# Designing a minibinder for a RecB-family nuclease-like protein

The target, a RecB-family nuclease-like protein from Desulfurococcaceae: MYIALYSPSSIQKLMDFVKTVYVLDGLVPVVIKPIGAAAQIGVPEAHKVAIKQGKPLIVLPEVSDLRSVLGCERVFYIDESGVEAQLPEIVNTGGRVAILLGSGDQEPSRREVEGLEAVWPSNVPRGLPVTALTGVLVYEFYRRTVKP

The starting binder, 68 residues long: NEEEEKEERRRILRAKANVIISHFLAEYAEKHGKEGLGEKFEMFTALAAKIENEKDLDELVDYIDKFL

Structure prediction before any mutation:
Amino acid sequence: MYIALYSPSSIQKLMDFVKTVYVLDGLVPVVIKPIGAAAQIGVPEAHKVAIKQGKPLIVLPEVSDLRSVLGCERVFYIDESGVEAQLPEIVNTGGRVAILLGSGDQEPSRREVEGLEAVWPSNVPRGLPVTALTGVLVYEFYRRTVKP
Amino acid sequence: NEEEEKEERRRILRAKANVIISHFLAEYAEKHGKEGLGEKFEMFTALAAKIENEKDLDELVDYIDKFL
């Protein structure tokens, strides 16, 4: 499963995102359209972390590349105005899937997210910084590997 | 137009190459360890930046596969 961060401009936010996704095997961080210090400094530093851990890091120039380049069959855009969906339903979607998060620095335009499945995970409070929301998604994936 | 389509094609091919590089380096690290991994990443991404057409992508993929 791919977890994608849209257009970060903060080094710290980008690094925290990448490191959070790396906590579990089987999750792959994607960075789309990084700008500013995140692009010039953050992406090289994130690649160093990726190399040190031997884990994949994907950087893409466009949201449409999630489908056309990465081959994702479904893309969930996490949007506070999206259709409410159960968090397990989003995390457990079969096939090649991406979850797209706005960075809080920049949000994707309506044109960029046209045709994506705009959702909001039910029982998750709105207003979380993107790094916290990333942690919630990663925890849901982790929780699925732990059975009573 | 034709120039815009060529530029978009190159962009897509190079993005595909970088995705392949990212997944391959993770597989390489698992099979062979992490020594020299940074040098391989730098070399492969430099080659990916030179991709102009599908033949170039295919050649890079074949070259990368030799390291497994």
């Amino acid at each position: 499963m791919y977890i994608a961060l849209y257009s970060p401009s903060s080094i710290q936010k980008l690094m925290d995102f990448v490191k959070t996704v790396y906590v579990l095997d089987g999750l792959v961080p994607v960075v789309i359209k990084p700008i500013g210090a995140a692009a010039q400094i953050g992406v090289p530093e994130a690649h160093k972390v990726a190399i040190k851990q031997g884990k994949p890091l994907i950087v893409l120039p466009e949201v449409s590349d999630l489908r056309s380049v990465l081959g994702c069959e479904r893309v969930f855009y996490i949007d506070e105005s999206g259709v409410e969906a159960q968090l397990p339903e989003i995390v457990n979607t079969g096939g090649r899937v991406a979850i797209l998060l706005g960075s809080g620095d920049q949000e994707p335009s309506r044109r960029e997210v046209e045709g994506l499945e705009a959702v909001w995970p039910s029982n998750v409070p709105r207003g979380l910084p993107v790094t916290a929301l990333t942690g919630v998604l990663v925890y849901e994936f982790y929780r699925r590997t732990v059975k009573p | 137009n034709e120039e815009e389509e060529k530029e978009e094609r190159r962009r897509i091919l190079r993005a595909k190459a970088n995705v392949i590089i990212s997944h391959f380096l993770a597989e390489y690290a698992e099979k062979h360890g992490k020594e020299g991994l940074g040098e391989k990443f730098e070399m492969f991404t430099a080659l990916a930046a030179k991709i102009e057409n599908e033949k170039d992508l295919d050649e890079l993929v074949d070259y990368i596969d030799k390291f497994l």

The site on the target includes a helix carrying H47 and I51 to Q53, a loop from G54 to L57, and a stretch from I58 to L70. The binder lays its first helix across this surface, while the following loop and second helix meet the target near I51.

All structures and binding effects here, however plausible, are computed predictions rather than measurements. Each mutant is made from the template, the best design so far, and compared with it. Mutations always name binder residues.

## The first two helices and their connecting loop

Q: Binder H23 hydrogen-bonds to target Y2, and binder F41 rests against target H47 and I51. If H23M+F41Y were made, would it lose grip on the target?

A: No, its predicted grip stays about the same, and the template is kept. M23 leaves Y2 for target P56, while Y41 keeps both neighbours and adds a hydrogen bond to H47. The mutations may each be neutral, or they may cancel.

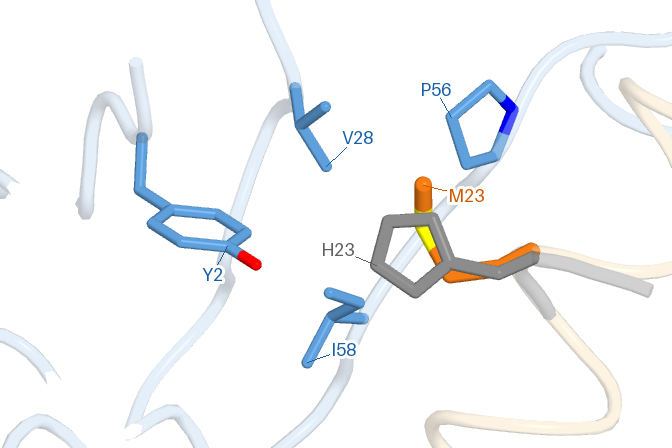
H23M, with the old side chain gray, the new one orange, and target Y2, V28, P56 and I58 blue. Dashes in these pictures mark polar contacts in a single prediction; the text follows the consensus of the predictions, so the two can differ.

Q: In the first helix, A15 touches target V69, and A26 touches target K55 and P56. Is A15G+A26E expected to increase affinity?

A: No, a decrease is expected. G15 nearly loses V69 and E26 keeps only P56, although binder L25 gains target A50 and I51. Glycine removes a nonpolar contact and tends to destabilize helices, but either mutation could be responsible.

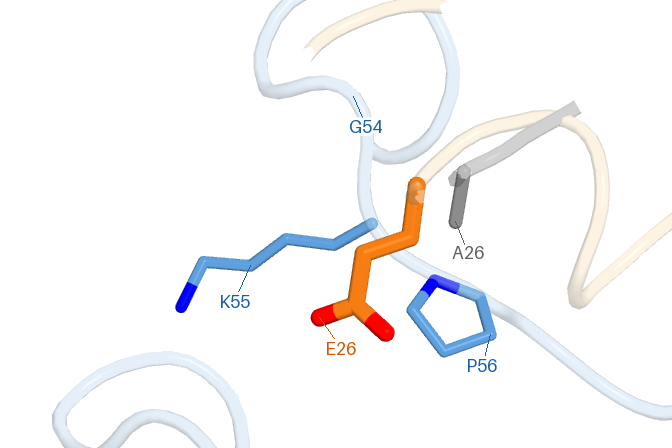
A26E beside target G54, K55 and P56.

Q: In the second helix, L37 leans on target I51, which G38 only grazes. Can I order L37V+G38V without worrying about losing binding?

A: No, predicted binding drops sharply. The valines meet I51 much as their predecessors do, but binder H23 loses target Y2 and binder A29 loses target G54. Adjacent β-branched residues may strain this helix and shift the binder.

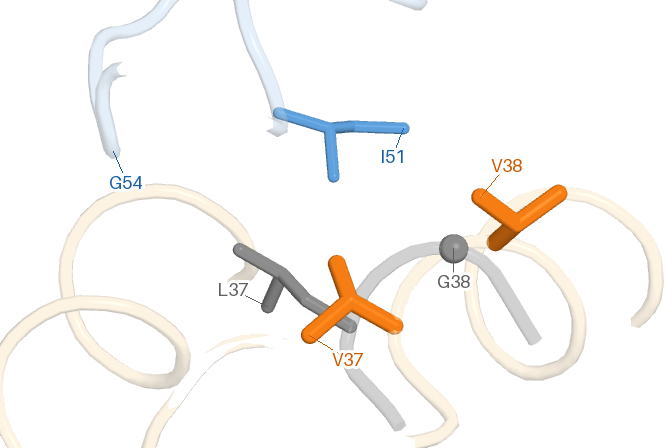
L37V+G38V near target I51 and G54.

Q: Binder A15 meets target V69. In the binder's loop, K34 lies along target K52 and Q53 and hydrogen-bonds to the K52 backbone. True or false: A15S+K34A strengthens binding.

A: False; modelled binding gets much weaker. S15 still reaches V69, but A34 merely brushes target I51, and binder H23 loses target Y2. Alanine cannot replace lysine's reach or hydrogen bond, a plausible cost, though polar serine may also suit V69 poorly.

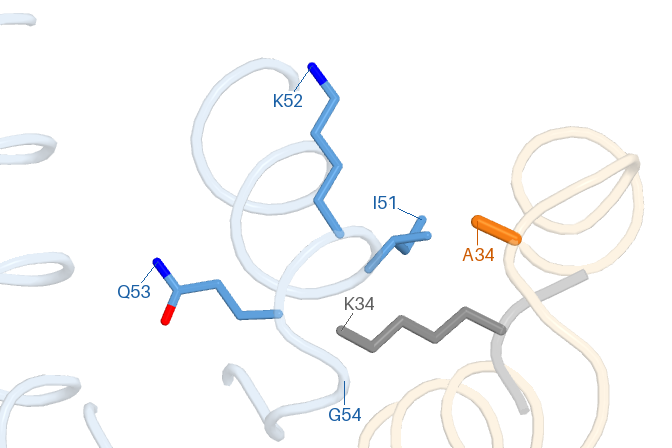
K34A facing target I51 through G54.

Q: Binder R11 touches target P61 and forms a salt bridge with D65. Binder L37 and F41 share target I51, with F41 also meeting H47. Does R11Y+L37M+F41H leave affinity intact?

A: No, predicted affinity falls steeply. The mutant has no reliable placement, so its contacts are unknown. Tyrosine cannot form the salt bridge, but both ends of the interface change together.

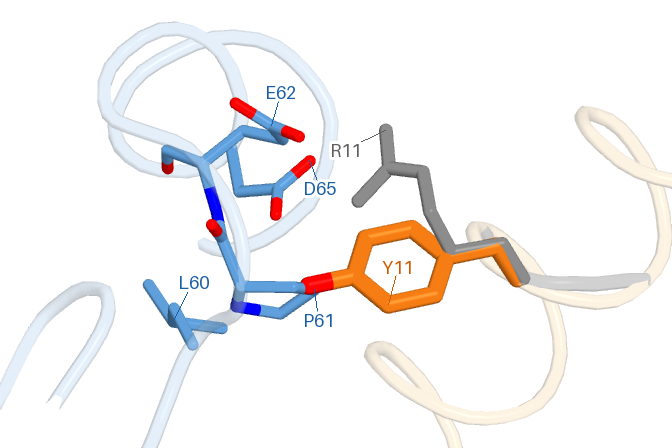
R11Y laid onto the template's pose, near target P61, E62 and D65.

Q: Binder S22 hydrogen-bonds to the backbone of target L57, between binder R11 at target D65 and binder F41 at target H47 and I51. Does R11K+S22Y+F41A bring about stronger binding than the template's?

A: No, computed binding weakens greatly, and how the mutant sits is uncertain. Lysine keeps the charge, but tyrosine may be too bulky so near the target backbone, and alanine removes an aromatic surface.

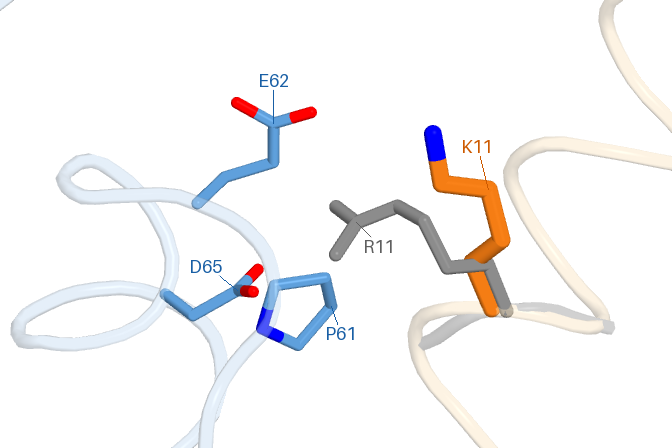
R11K overlaid on the template's pose, with target P61, E62 and D65.

Q: Binder A26 sits against target K55 and P56, and binder L37 against target I51. If A26N+L37A were made, would it lose grip?

A: Yes, its predicted grip loosens severely, and no dependable arrangement emerges. Asparagine may crowd the target loop, while alanine probably covers less of I51.

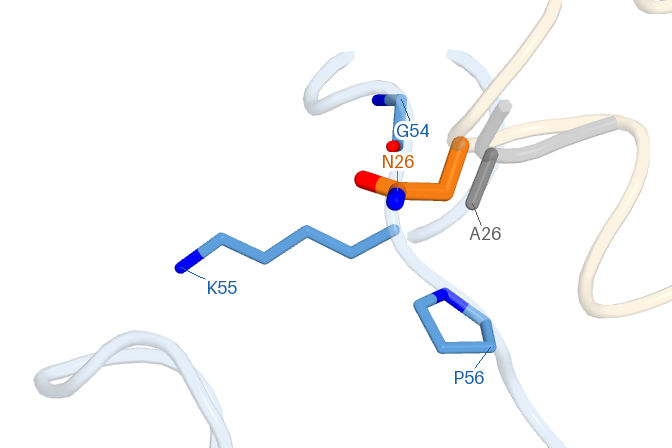
A26N with target G54, K55 and P56.

## The centre of the interface and its surroundings

Q: Binder H23 bonds to target Y2, while binder E7 and L57, in the first and third helices, make no lasting target contact. Is E7K+H23M+L57F expected to increase affinity?

A: Yes, an increase is expected, and this mutant becomes the template. M23 settles against target P56, a nonpolar match, while K7 and F57 stay off the interface. Since H23M+F41Y brings no gain, either F41Y masks a benefit of methionine or the other mutations here help indirectly. The contacts cannot settle which.

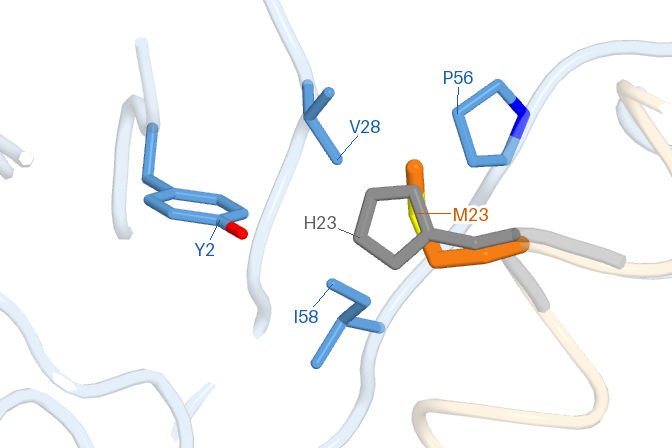
H23M among target Y2, V28, P56 and I58.

Q: Binder R11 still pairs with target D65, and binder A26 adjoins target K55 and P56. Can I order R11E+A26G without risking binding?

A: No, binding is predicted to drop heavily, with no trustworthy pose. Glutamate would likely repel D65, and glycine may loosen the first helix.

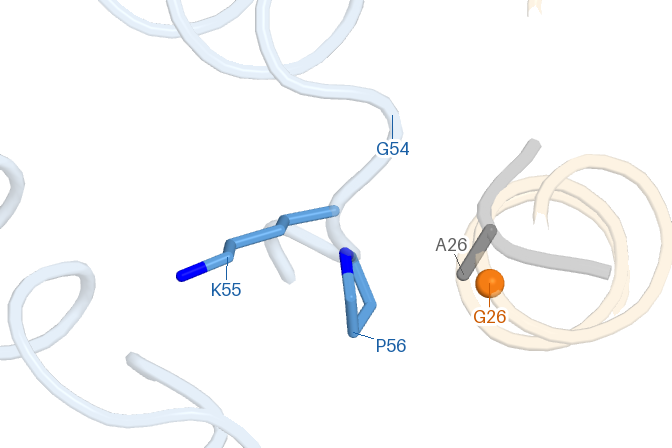
A26G next to target G54, K55 and P56.

Q: Binder K34 holds the backbone of target K52 and touches Q53, while binder F41 covers target H47 and I51. True or false: K34L+F41Y strengthens binding.

A: False; predicted binding gets weaker. L34 touches K52 but loses Q53 and the hydrogen bond, while Y41 again bonds to H47. Because F41Y is tolerated alongside H23M, losing lysine is the likelier cause, though tyrosine may contribute.

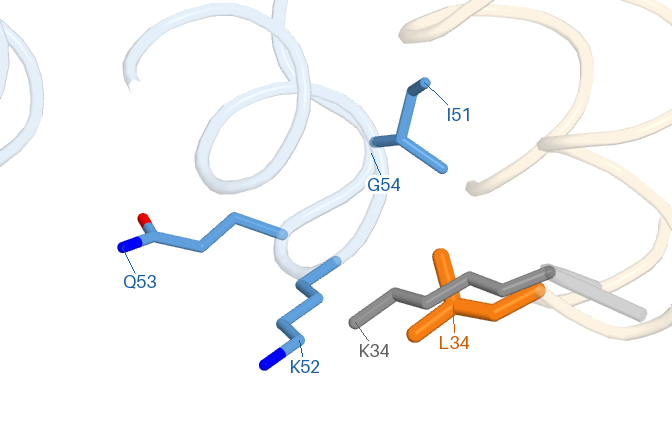
K34L beside target I51 through G54.

Q: Binder V19 nestles against target I58 and L70, and binder F41 against target H47 and I51. Does V19I+F41Y leave affinity intact?

A: No, computed affinity drops sharply. I19 adds target V69 and Y41 bonds to H47, yet binder R11 loses target P61, and binder A26 loses target K55 and P56. The extra carbon at position 19 may wedge the helix out of place, so new contacts need not mean a better fit.

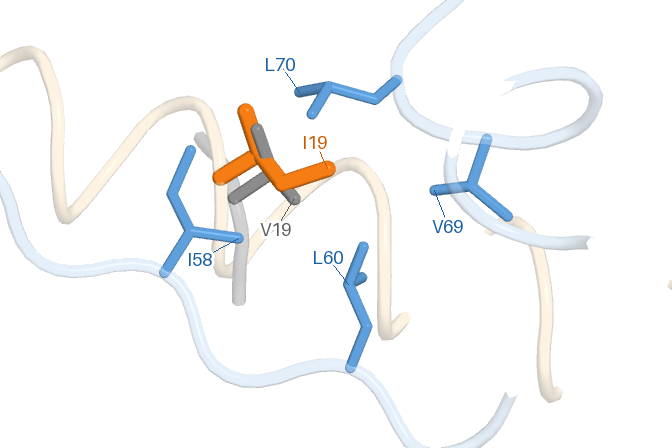
V19I among target I58, L60, V69 and L70.

Q: Binder A26 meets target K55 and P56, binder A29 meets target G54, and binder K34 meets target K52 and Q53. Does A26H+A29E+K34R bring about stronger binding than the template's?

A: No, modelled binding weakens greatly. H26 trades K55 for a hydrogen bond to the G54 backbone, while E29 and R34 preserve the old contacts. These contacts do not explain so large a loss.

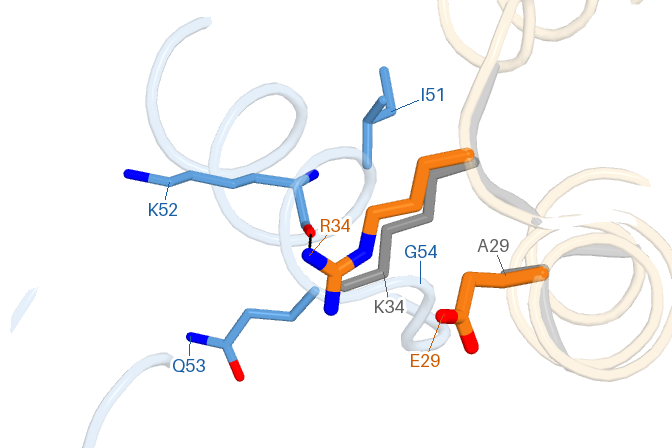
K34R and A29E around target I51 through G54.

## The first helix near target D65 and V69

Q: Binder R11 engages target P61 and D65. Binder K16 lies against target V69, which binder I12 only skims. If R11G+I12L+K16I were made, would it lose grip?

A: Yes, its predicted grip loosens drastically, and its position becomes uncertain. Glycine removes the salt bridge and may weaken the helix, though the other mutations could share the blame.

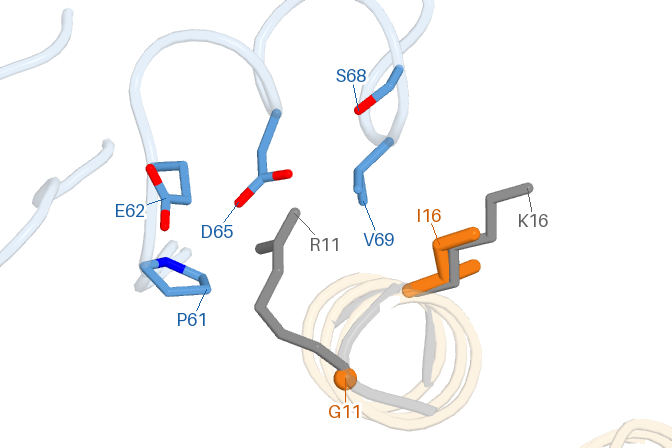
R11G and K16I laid onto the template's pose, near target P61, D65, S68 and V69.

Q: Neither K7 in the binder's first helix nor E59 in its third consistently touches the target. Is K7A+E59A expected to increase affinity?

A: No, little change is expected, and the template stays. Neither alanine engages the target, which suggests that the lysine at position 7 is not itself essential.

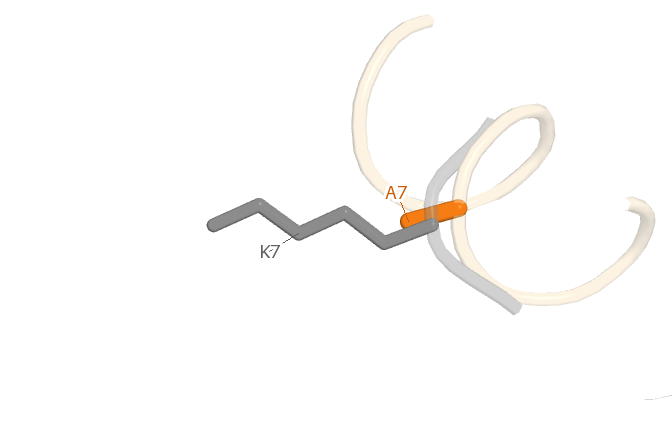
K7A, with no target residue close enough to draw.

Q: Binder A15 contacts target V69, while A49 in the binder's second helix has no regular target partner. Can I order A15L+A49P without worrying about losing binding?

A: Yes, going by the prediction: binding should improve, and this mutant becomes the template. L15 spans target P61 and V69, while P49 stays off the interface. Binder M23 gains target V28, although binder R11 gives up P61 and binder A26 gives up target K55. Leucine plausibly fills a nonpolar gap, but proline could also act by reshaping its helix.

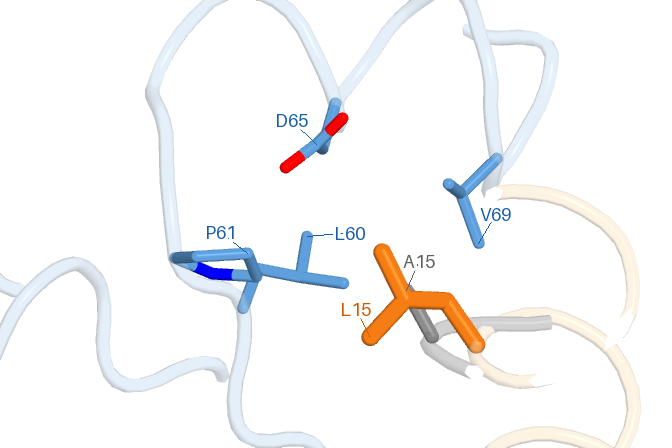
A15L beside target L60, P61, D65 and V69.

## Around target P56 and I51

Q: In this template, binder M23 touches target V28 and P56, and binder L25 touches target I51. True or false: M23V+L25I strengthens binding.

A: False; predicted binding is essentially unchanged, and neither mutation is kept. V23 hardly reaches P56, and I25 shifts to target G54. The contacts surrendered seem modest in value, or are offset.

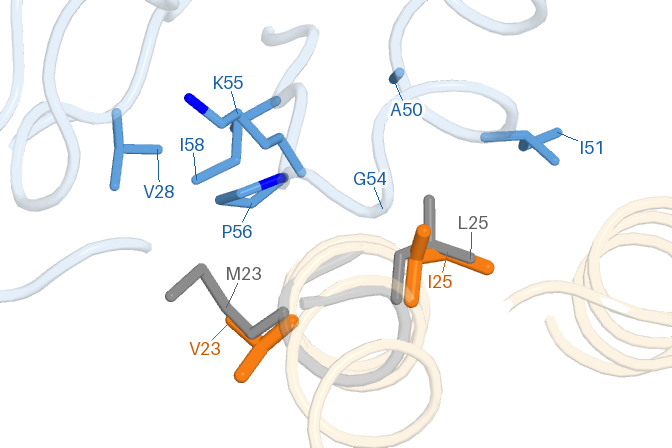
L25I and M23V near target V28, I51, G54 and P56.

Q: Binder M23 meets target V28 and P56, and binder F41 meets target H47 and I51. Does M23F+F41H leave affinity intact?

A: Yes, computed affinity is about the same, so the template stands. F23 adds target Y2 and I58, while H41 keeps only I51. A gain from one ring may balance a loss from the other, or both positions may be tolerant.

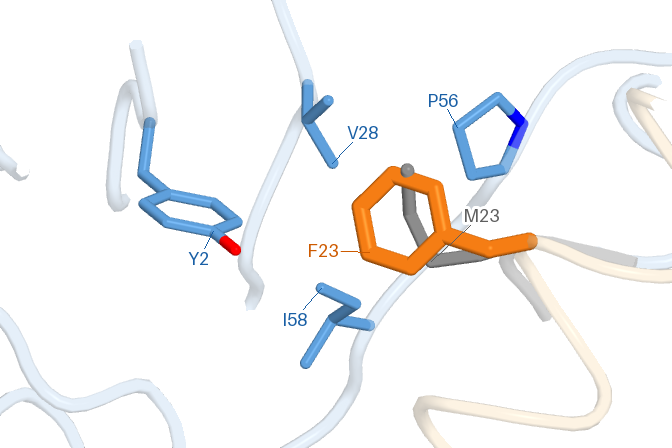
M23F among target Y2, V28, P56 and I58.

## The whole interface

The best design carries E7K+A15L+H23M+A49P+L57F. It is predicted to bind better than the start, and its interface is modelled with confidence.

Its sequence: NEEEEKKERRRILRLKANVIISMFLAEYAEKHGKEGLGEKFEMFTALAPKIENEKDFDELVDYIDKFL

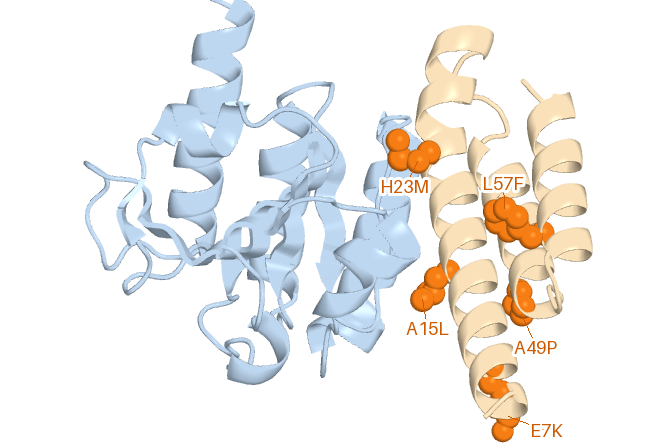
The final complex, with the target pale blue, the binder pale orange, and side chains that differ from the start as orange spheres.

What does this target want from a binder? Every mutant combines mutations, so the lessons for single positions are inferences. The predictions favor a fitted nonpolar face: leucine at binder position 15 across target P61 and V69, valine at 19 against target I58 and L70, and binder L25 and F41 over target I51. Position 23 appears to accept nonpolar side chains of several sizes, and 41 accepts other rings in some combinations.

They also favor keeping the polar anchors: arginine at 11 for target D65, a small hydrogen-bonding serine at 22 for the target L57 backbone, and lysine at 34 for the target K52 backbone.

They disfavor mutants that remove these anchors, put glycine in the first helix, enlarge binder V19, A26 or A29, or replace binder L37 or G38. On this surface, the predictions favor adding bulk where there seems to be room, and keeping side chains small where the helix runs close to the target's loop.